# Mutational analysis of a nanobody designed against DsrC

The target is the bacterial sulfur relay protein DsrC.

Target sequence: MQIQSAIDLTTLDVDSEGYLTDATQWTPEIAREIARDAGIELTDKHVEVLQFLRERHFEGTPLTIRRVGKSGVVTIKEFYGLFPGGPLKVSSRIAGIPKPASCV

Starting nanobody, numbered sequentially along the chain: EVQLVESGGGLVQAGGSLRLSCAASGFTSDDGTWYWYRQAPGKQRVVVASITDSGITMYSNSVKGRFTISRDNAKNTVYLQMNSLKPEDTAVYYCARAWWRGGKPYTHWGQGTQVTVSS

Modelled complex:
């Protein structure tokens, strides 16, 4: 019987901009807490985007707003709606991957 | 009822090897990510290794090159092969499985298995 996560998320190692410093420590519970800190309640579509971002990151594929829009997961318009306030930066933070080199 | 049962822990000399197993039962889906965590005395539980449902593996820097996570879907079992063990690898090792439903995370934990590495 599992009733609650045992992970204490207040001890996360994040940089000064709130990006997780070790992507291997990322879990779904951590993603939810970072999203809540950013004012976002995750949905299945958010999760699809987060999974896409993480998979591309670990493959070594550079991330851009254009690549997300061409992913088949979301349109660019949907991406902005899901992650307001700079969608690639916000989504990368929630996905526990490094700050993107480009906002485009 | 879902269960995760770890086995394969024990006492081993530094430089030795152990293979941990985590057998799952009662899950209605095979999606999600498998994790191995460890918790040393007085320390927080940390991720050691993970493998996604698409087969992407990840390792903490402290174990990379020494530990290998793998899965056998037919047996619904995940393994952690631990080589070149060091005293600092001494911990309780936990298997966990995490998945998403409706945007919400769910995690089920095993009971843990003790690994002790003597110098």

All structures and binding effects described here are computed rather than measured.

## 1. p.Trp34Met and p.Met58Ala

Combining p.Trp34Met in the nanobody's CDR1 with p.Met58Ala in CDR2 is predicted to improve binding, and this variant becomes the reference. Position 34 makes no persistent target contact with either side chain. Met58 lies against target Phe58, whereas Ala58 meets both that ring and target Thr24. Binder Tyr35 gains a hydrogen bond to the backbone of target Trp26, and binder Ile56 moves from target Glu55 to Phe58. The small alanine may allow closer seating, although neither mutation is tested alone.

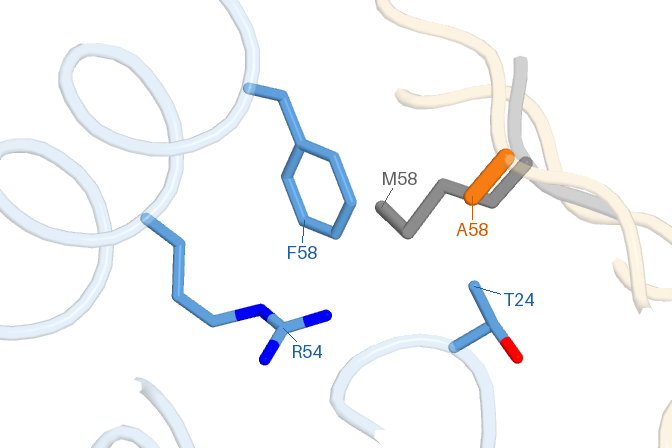
The p.Met58Ala site, with the old side chain gray, the new one orange, and target Thr24, Arg54 and Phe58 blue. Throughout, dashed lines are the polar contacts of just the one model drawn; only those that persist from model to model count as bonds in the text.

## 2. p.Tyr35Arg and p.Thr107Lys

With p.Tyr35Arg and p.Thr107Lys, predicted affinity falls sharply. In the reference, Tyr35 rests against target Thr27 and bonds to the Trp26 backbone, while Thr107 in CDR3 hydrogen-bonds to target Glu29. The variant cannot be placed reliably. Long, charged side chains may fit these sites poorly, despite the acidic partner available to lysine.

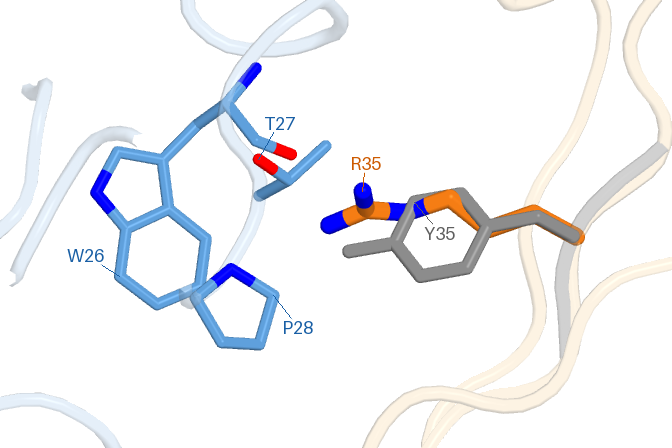
The p.Tyr35Arg mutation overlaid on the reference pose, with target Trp26, Thr27 and Pro28.

## 3. p.Ile56Thr and p.Gly103Lys

The variant carrying p.Ile56Thr and p.Gly103Lys scores far below the reference. Ile56 leans on target Phe58, but the smaller, polar threonine only grazes it and Glu55. Lys103 loses glycine's backbone hydrogen bond to target Asp44 and merely brushes target Arg32, Leu42 and Thr43. Binder Trp100 also trades target Trp26 and Ala31 for Arg32, suggesting a disturbed CDR3 loop.

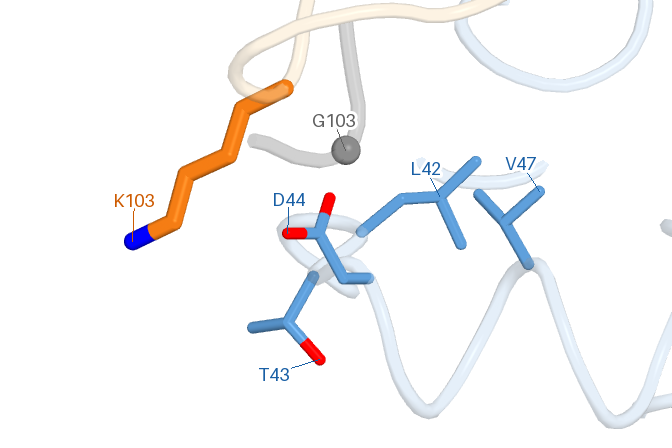
The p.Gly103Lys site with target Leu42, Thr43, Asp44 and Val47.

## 4. p.Pro105Ile and p.Tyr106Pro

The calculation strongly disfavors p.Pro105Ile with p.Tyr106Pro. Reference Pro105 nestles against target Pro28, Glu29 and Arg32, while Tyr106 has only marginal contact with that glutamate. No dependable binding mode emerges for the variant. Because proline restricts the backbone, moving it along by one position could reshape CDR3.

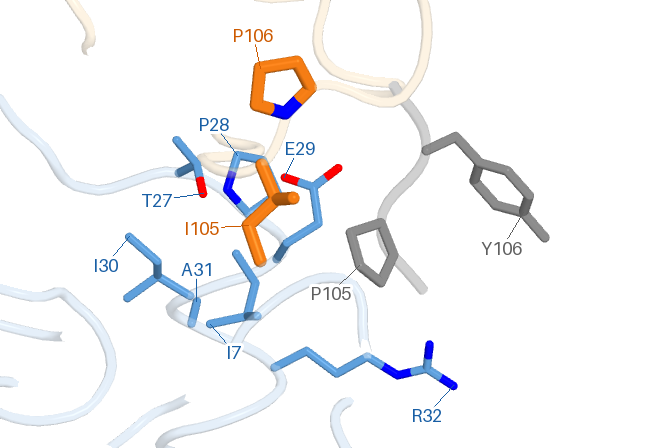
Mutations p.Pro105Ile and p.Tyr106Pro overlaid on the reference pose, with target Ile7 and Thr27 through Arg32.

## 5. p.Ile56Leu and p.Ala98Leu

Together, p.Ile56Leu and p.Ala98Leu are predicted to impair binding severely. In the reference, Ile56 contacts target Phe58 and Ala98 contacts target Pro28, but the variant's placement is too uncertain to assign contacts. Leucine may crowd a space suited to alanine's methyl group, though altered branching at position 56 could also contribute.

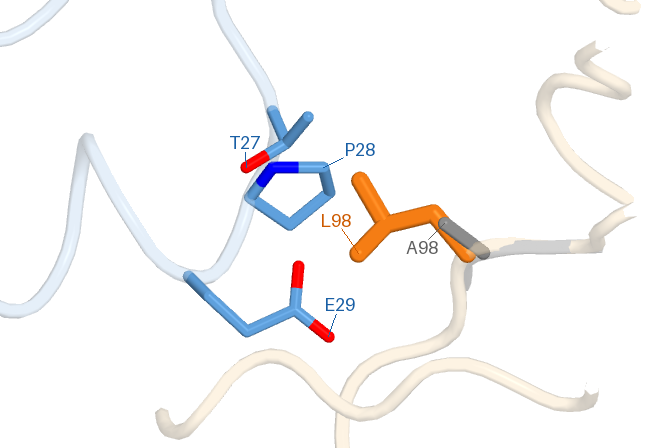
The p.Ala98Leu mutation superimposed on the reference pose, with target Thr27, Pro28 and Glu29.

## 6. p.Tyr35Gln and p.Thr107Asn

After p.Tyr35Gln and p.Thr107Asn, the modelled interaction gets much weaker. Both amides could in principle replace the original hydrogen bonds to target Trp26 and Glu29, yet no trustworthy complex results. As in variant 2, the loss may reflect removal of the aromatic ring beside target Thr27, of threonine's compact geometry, or of both.

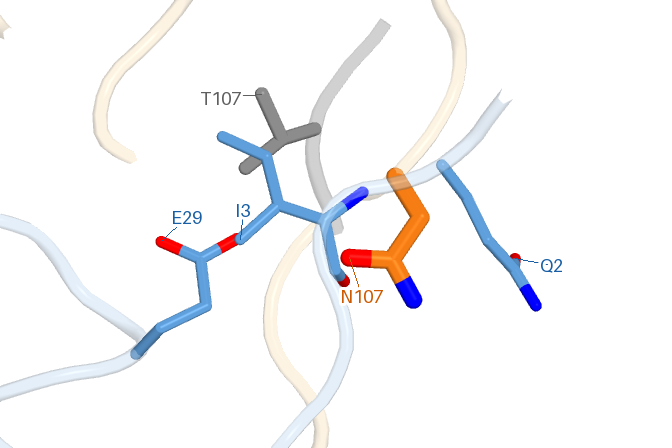
The p.Thr107Asn site with target Gln2, Ile3 and Glu29.

## 7. p.Ser29Ile and p.Tyr106Ser

Introducing p.Ser29Ile and p.Tyr106Ser greatly lowers predicted affinity. Local contacts do not explain this: binder position 29 still has no stable partner, and position 106 still skims target Glu29. Elsewhere, binder Tyr35 loses its hold on target Trp26 and Thr27, and binder Asp53 approaches the similarly charged target Glu55. An indirect effect on loop conformation is plausible.

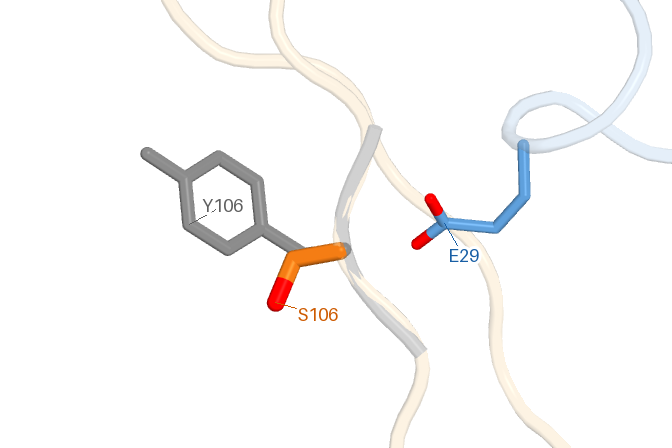
The p.Tyr106Ser site with target Glu29.

## 8. p.Ala98Met and p.Gly103Gln

The pair p.Ala98Met and p.Gly103Gln is heavily disfavored by the calculation. It replaces the methyl group beside target Pro28 and the glycine whose backbone bonds to target Asp44, and the new arrangement is unresolved. Together with variants 3 and 5, this suggests little tolerance for larger residues at one or both positions.

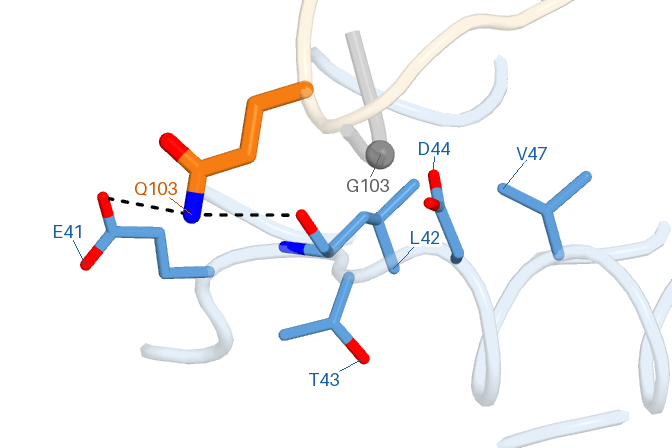
The p.Gly103Gln site with target Glu41, Leu42, Thr43, Asp44 and Val47.

## 9. p.Trp100Phe

With p.Trp100Phe alone, predicted affinity rises, and the variant becomes the reference. Trp100 spans target Trp26, Pro28, Ala31, Leu42 and Val47, of which phenylalanine retains Trp26, Pro28 and Val47. Binder Ile56 regains contact with target Glu55, while binder Ser54 loses its hydrogen bond to that residue. The smaller ring may fit this hydrophobic patch more comfortably, although the contacts alone do not account for the gain.

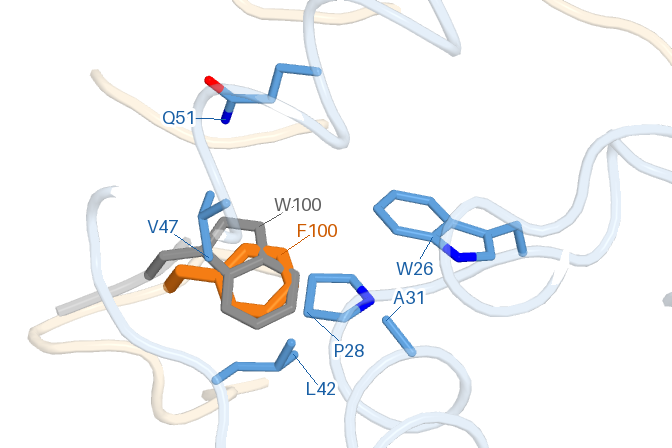
The p.Trp100Phe site with target Trp26, Pro28, Ala31, Leu42, Val47 and Gln51.

## 10. p.Thr33Tyr and p.Ile56Val

Adding p.Thr33Tyr and p.Ile56Val makes the modelled interaction stronger, and both pass into the new reference. Thr33 has no lasting target contact, whereas tyrosine reaches target Trp26 and Pro28 and hydrogen-bonds to Gln51. Its ring and hydroxyl suit a hydrophobic patch with a polar edge. Val56 preserves the contacts with target Glu55 and Phe58, and binder Ser54 recovers its bond to Glu55. Tyrosine offers a plausible explanation, but the two contributions are not separated.

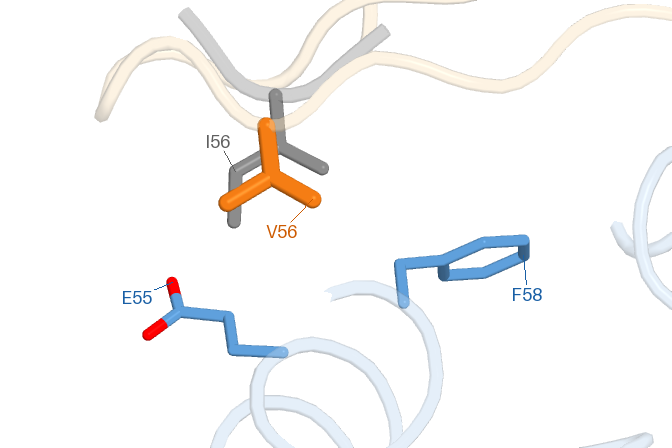
The p.Ile56Val site with target Glu55 and Phe58.

## 11. p.Ser54Asp and p.Pro105Ile

The combination of p.Ser54Asp and p.Pro105Ile scores far below the reference. No reliable pose is found. Aspartate would put a negative charge where serine bonds to target Glu55, inviting repulsion. Isoleucine, as in variant 4, removes the rigid ring that fits against target Pro28, Glu29 and Arg32.

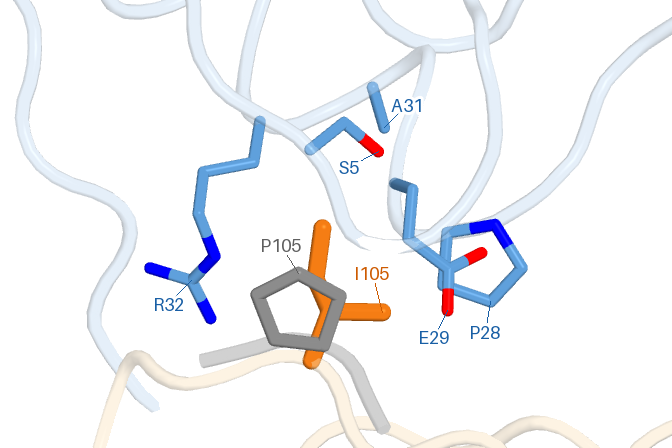
The p.Pro105Ile site with target Ser5, Pro28, Glu29, Ala31 and Arg32.

## 12. p.Ala58Tyr and p.Phe100Leu

Mutations p.Ala58Tyr and p.Phe100Leu are predicted to impair binding greatly. Tyr58 keeps alanine's contact with target Phe58 but loses Thr24. Leu100 still meets target Pro28 and Val47 but no longer Trp26, and the bond from binder Ser54 to target Glu55 disappears. Excess bulk at position 58 and loss of the aromatic face at position 100 may each contribute.

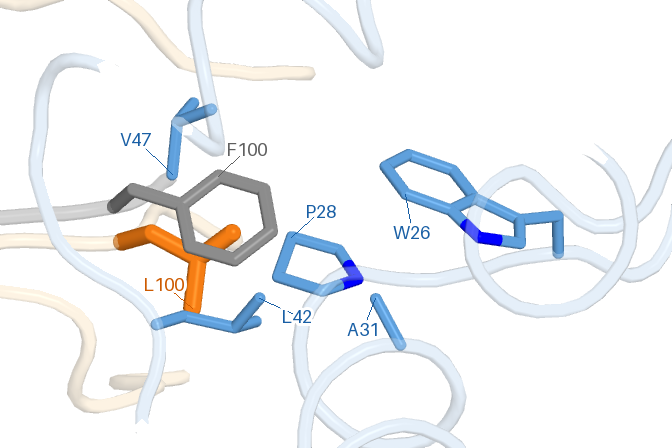
The p.Phe100Leu site with target Trp26, Pro28, Ala31, Leu42 and Val47.

## 13. p.Pro105Trp and p.Thr107Trp

When p.Pro105Trp accompanies p.Thr107Trp, predicted affinity falls steeply. The original residues fit closely around target Glu29, proline through packing and threonine through a hydrogen bond. The variant has no well-defined docking position, possibly because the large indole rings overcrowd this stretch of target helix.

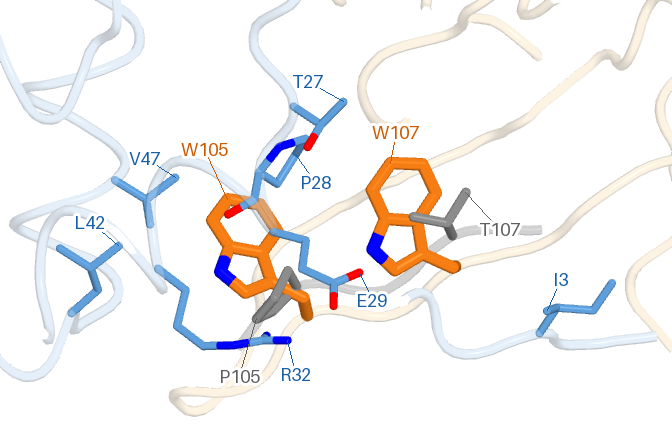
The p.Pro105Trp and p.Thr107Trp sites with target Ile3, Thr27, Pro28, Glu29, Arg32, Leu42 and Val47.

## 14. p.Val56Tyr and p.Thr107His

With p.Val56Tyr and p.Thr107His, the modelled interaction gets weaker. His107 preserves the hydrogen bond to target Glu29 and also lies against it, while Tyr56 keeps target Phe58 but loses Glu55. The nanobody shifts, separating its framework Val47 from target Gln25 and its Ala58 from target Phe58. The bulkier tyrosine may drive this movement, though a role for histidine cannot be excluded.

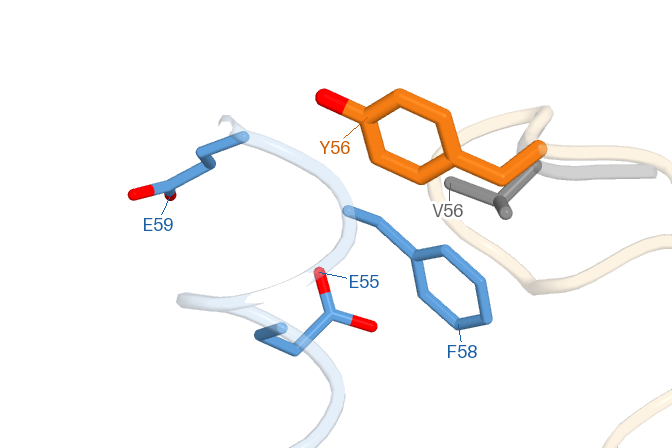
The p.Val56Tyr site, with the reference binder overlaid on the new pose, beside target Glu55, Phe58 and Glu59.

## 15. p.Tyr33Thr and p.Gly102Ser

The reversion p.Tyr33Thr, paired with p.Gly102Ser, scores below the reference. Threonine gives up tyrosine's contacts with target Trp26, Pro28 and Gln51, whereas Ser102 maintains the backbone bond to target Asp44. New contacts from binder Trp99 to target Val47 and Gln51 apparently fail to compensate. This supports a role for Tyr33, although serine may carry its own cost.

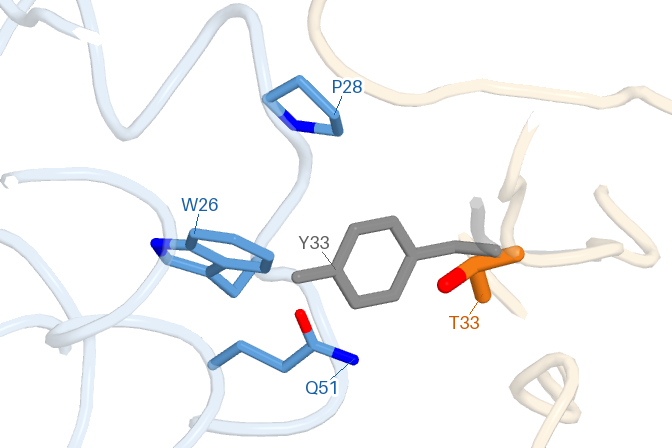
The p.Tyr33Thr site with target Trp26, Pro28 and Gln51.

## 16. p.Tyr59Leu and p.Pro105Tyr

Pairing p.Tyr59Leu with p.Pro105Tyr is strongly disfavored by the calculation. Position 59 only brushes target Thr24 in either form. Tyr105 keeps target Glu29 and Arg32 and adds a hydrogen bond to the latter, but loses Pro28. Binder Tyr33 and Phe100 also leave target Pro28, and Phe100 parts from target Trp26. The new bond seems a poor exchange for this central packing.

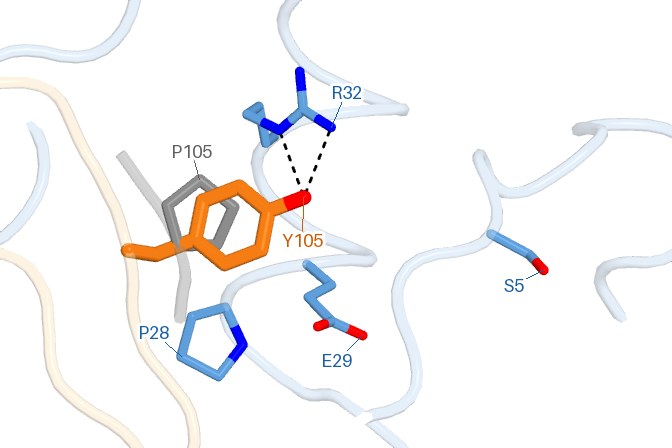
The p.Pro105Tyr site with target Ser5, Pro28, Glu29 and Arg32.

## Final design and interface preferences

The best design is variant 10, which carries p.Thr33Tyr, p.Trp34Met, p.Ile56Val, p.Met58Ala and p.Trp100Phe. Its predicted binding is far stronger than that of the starting nanobody, and its interface is modelled with confidence.

Final sequence: EVQLVESGGGLVQAGGSLRLSCAASGFTSDDGYMYWYRQAPGKQRVVVASITDSGVTAYSNSVKGRFTISRDNAKNTVYLQMNSLKPEDTAVYYCARAWFRGGKPYTHWGQGTQVTVSS

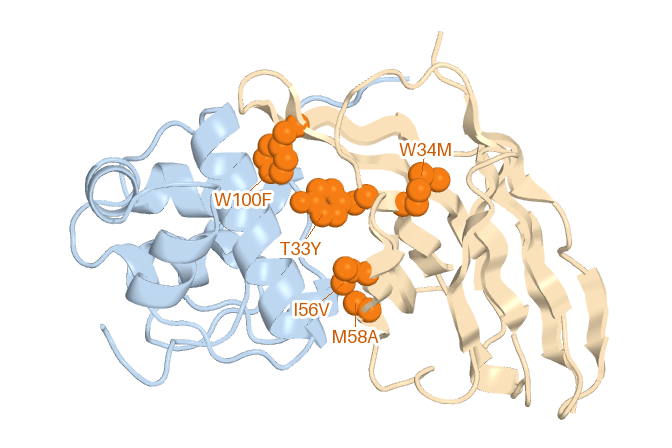
The final complex, with the target pale blue, the binder pale orange and side chains that differ from the start as orange spheres.

The predictions favor aromatic coverage of target Trp26 and Pro28, supplied by binder Tyr33 and Phe100, with Tyr35 alongside at target Thr27. Only the preference for phenylalanine over tryptophan at position 100 is isolated; the others are inferred from paired mutations.

Around this center, the favored binder residues are compact: Ala98 and Pro105 against target Pro28, and Val56 and Ala58 against target Phe58. Hydrogen bonds secure the rim, from binder Ser54 to target Glu55 and binder Thr107 to target Glu29. Backbone bonds link binder Val47 to target Gln25, and binder Gly102 and Gly103 to target Asp44.

The calculations disfavor variants that add bulk at binder positions 56, 58, 98, 103 or 107, replace Pro105, remove the central aromatic rings, or place an acid beside target Glu55.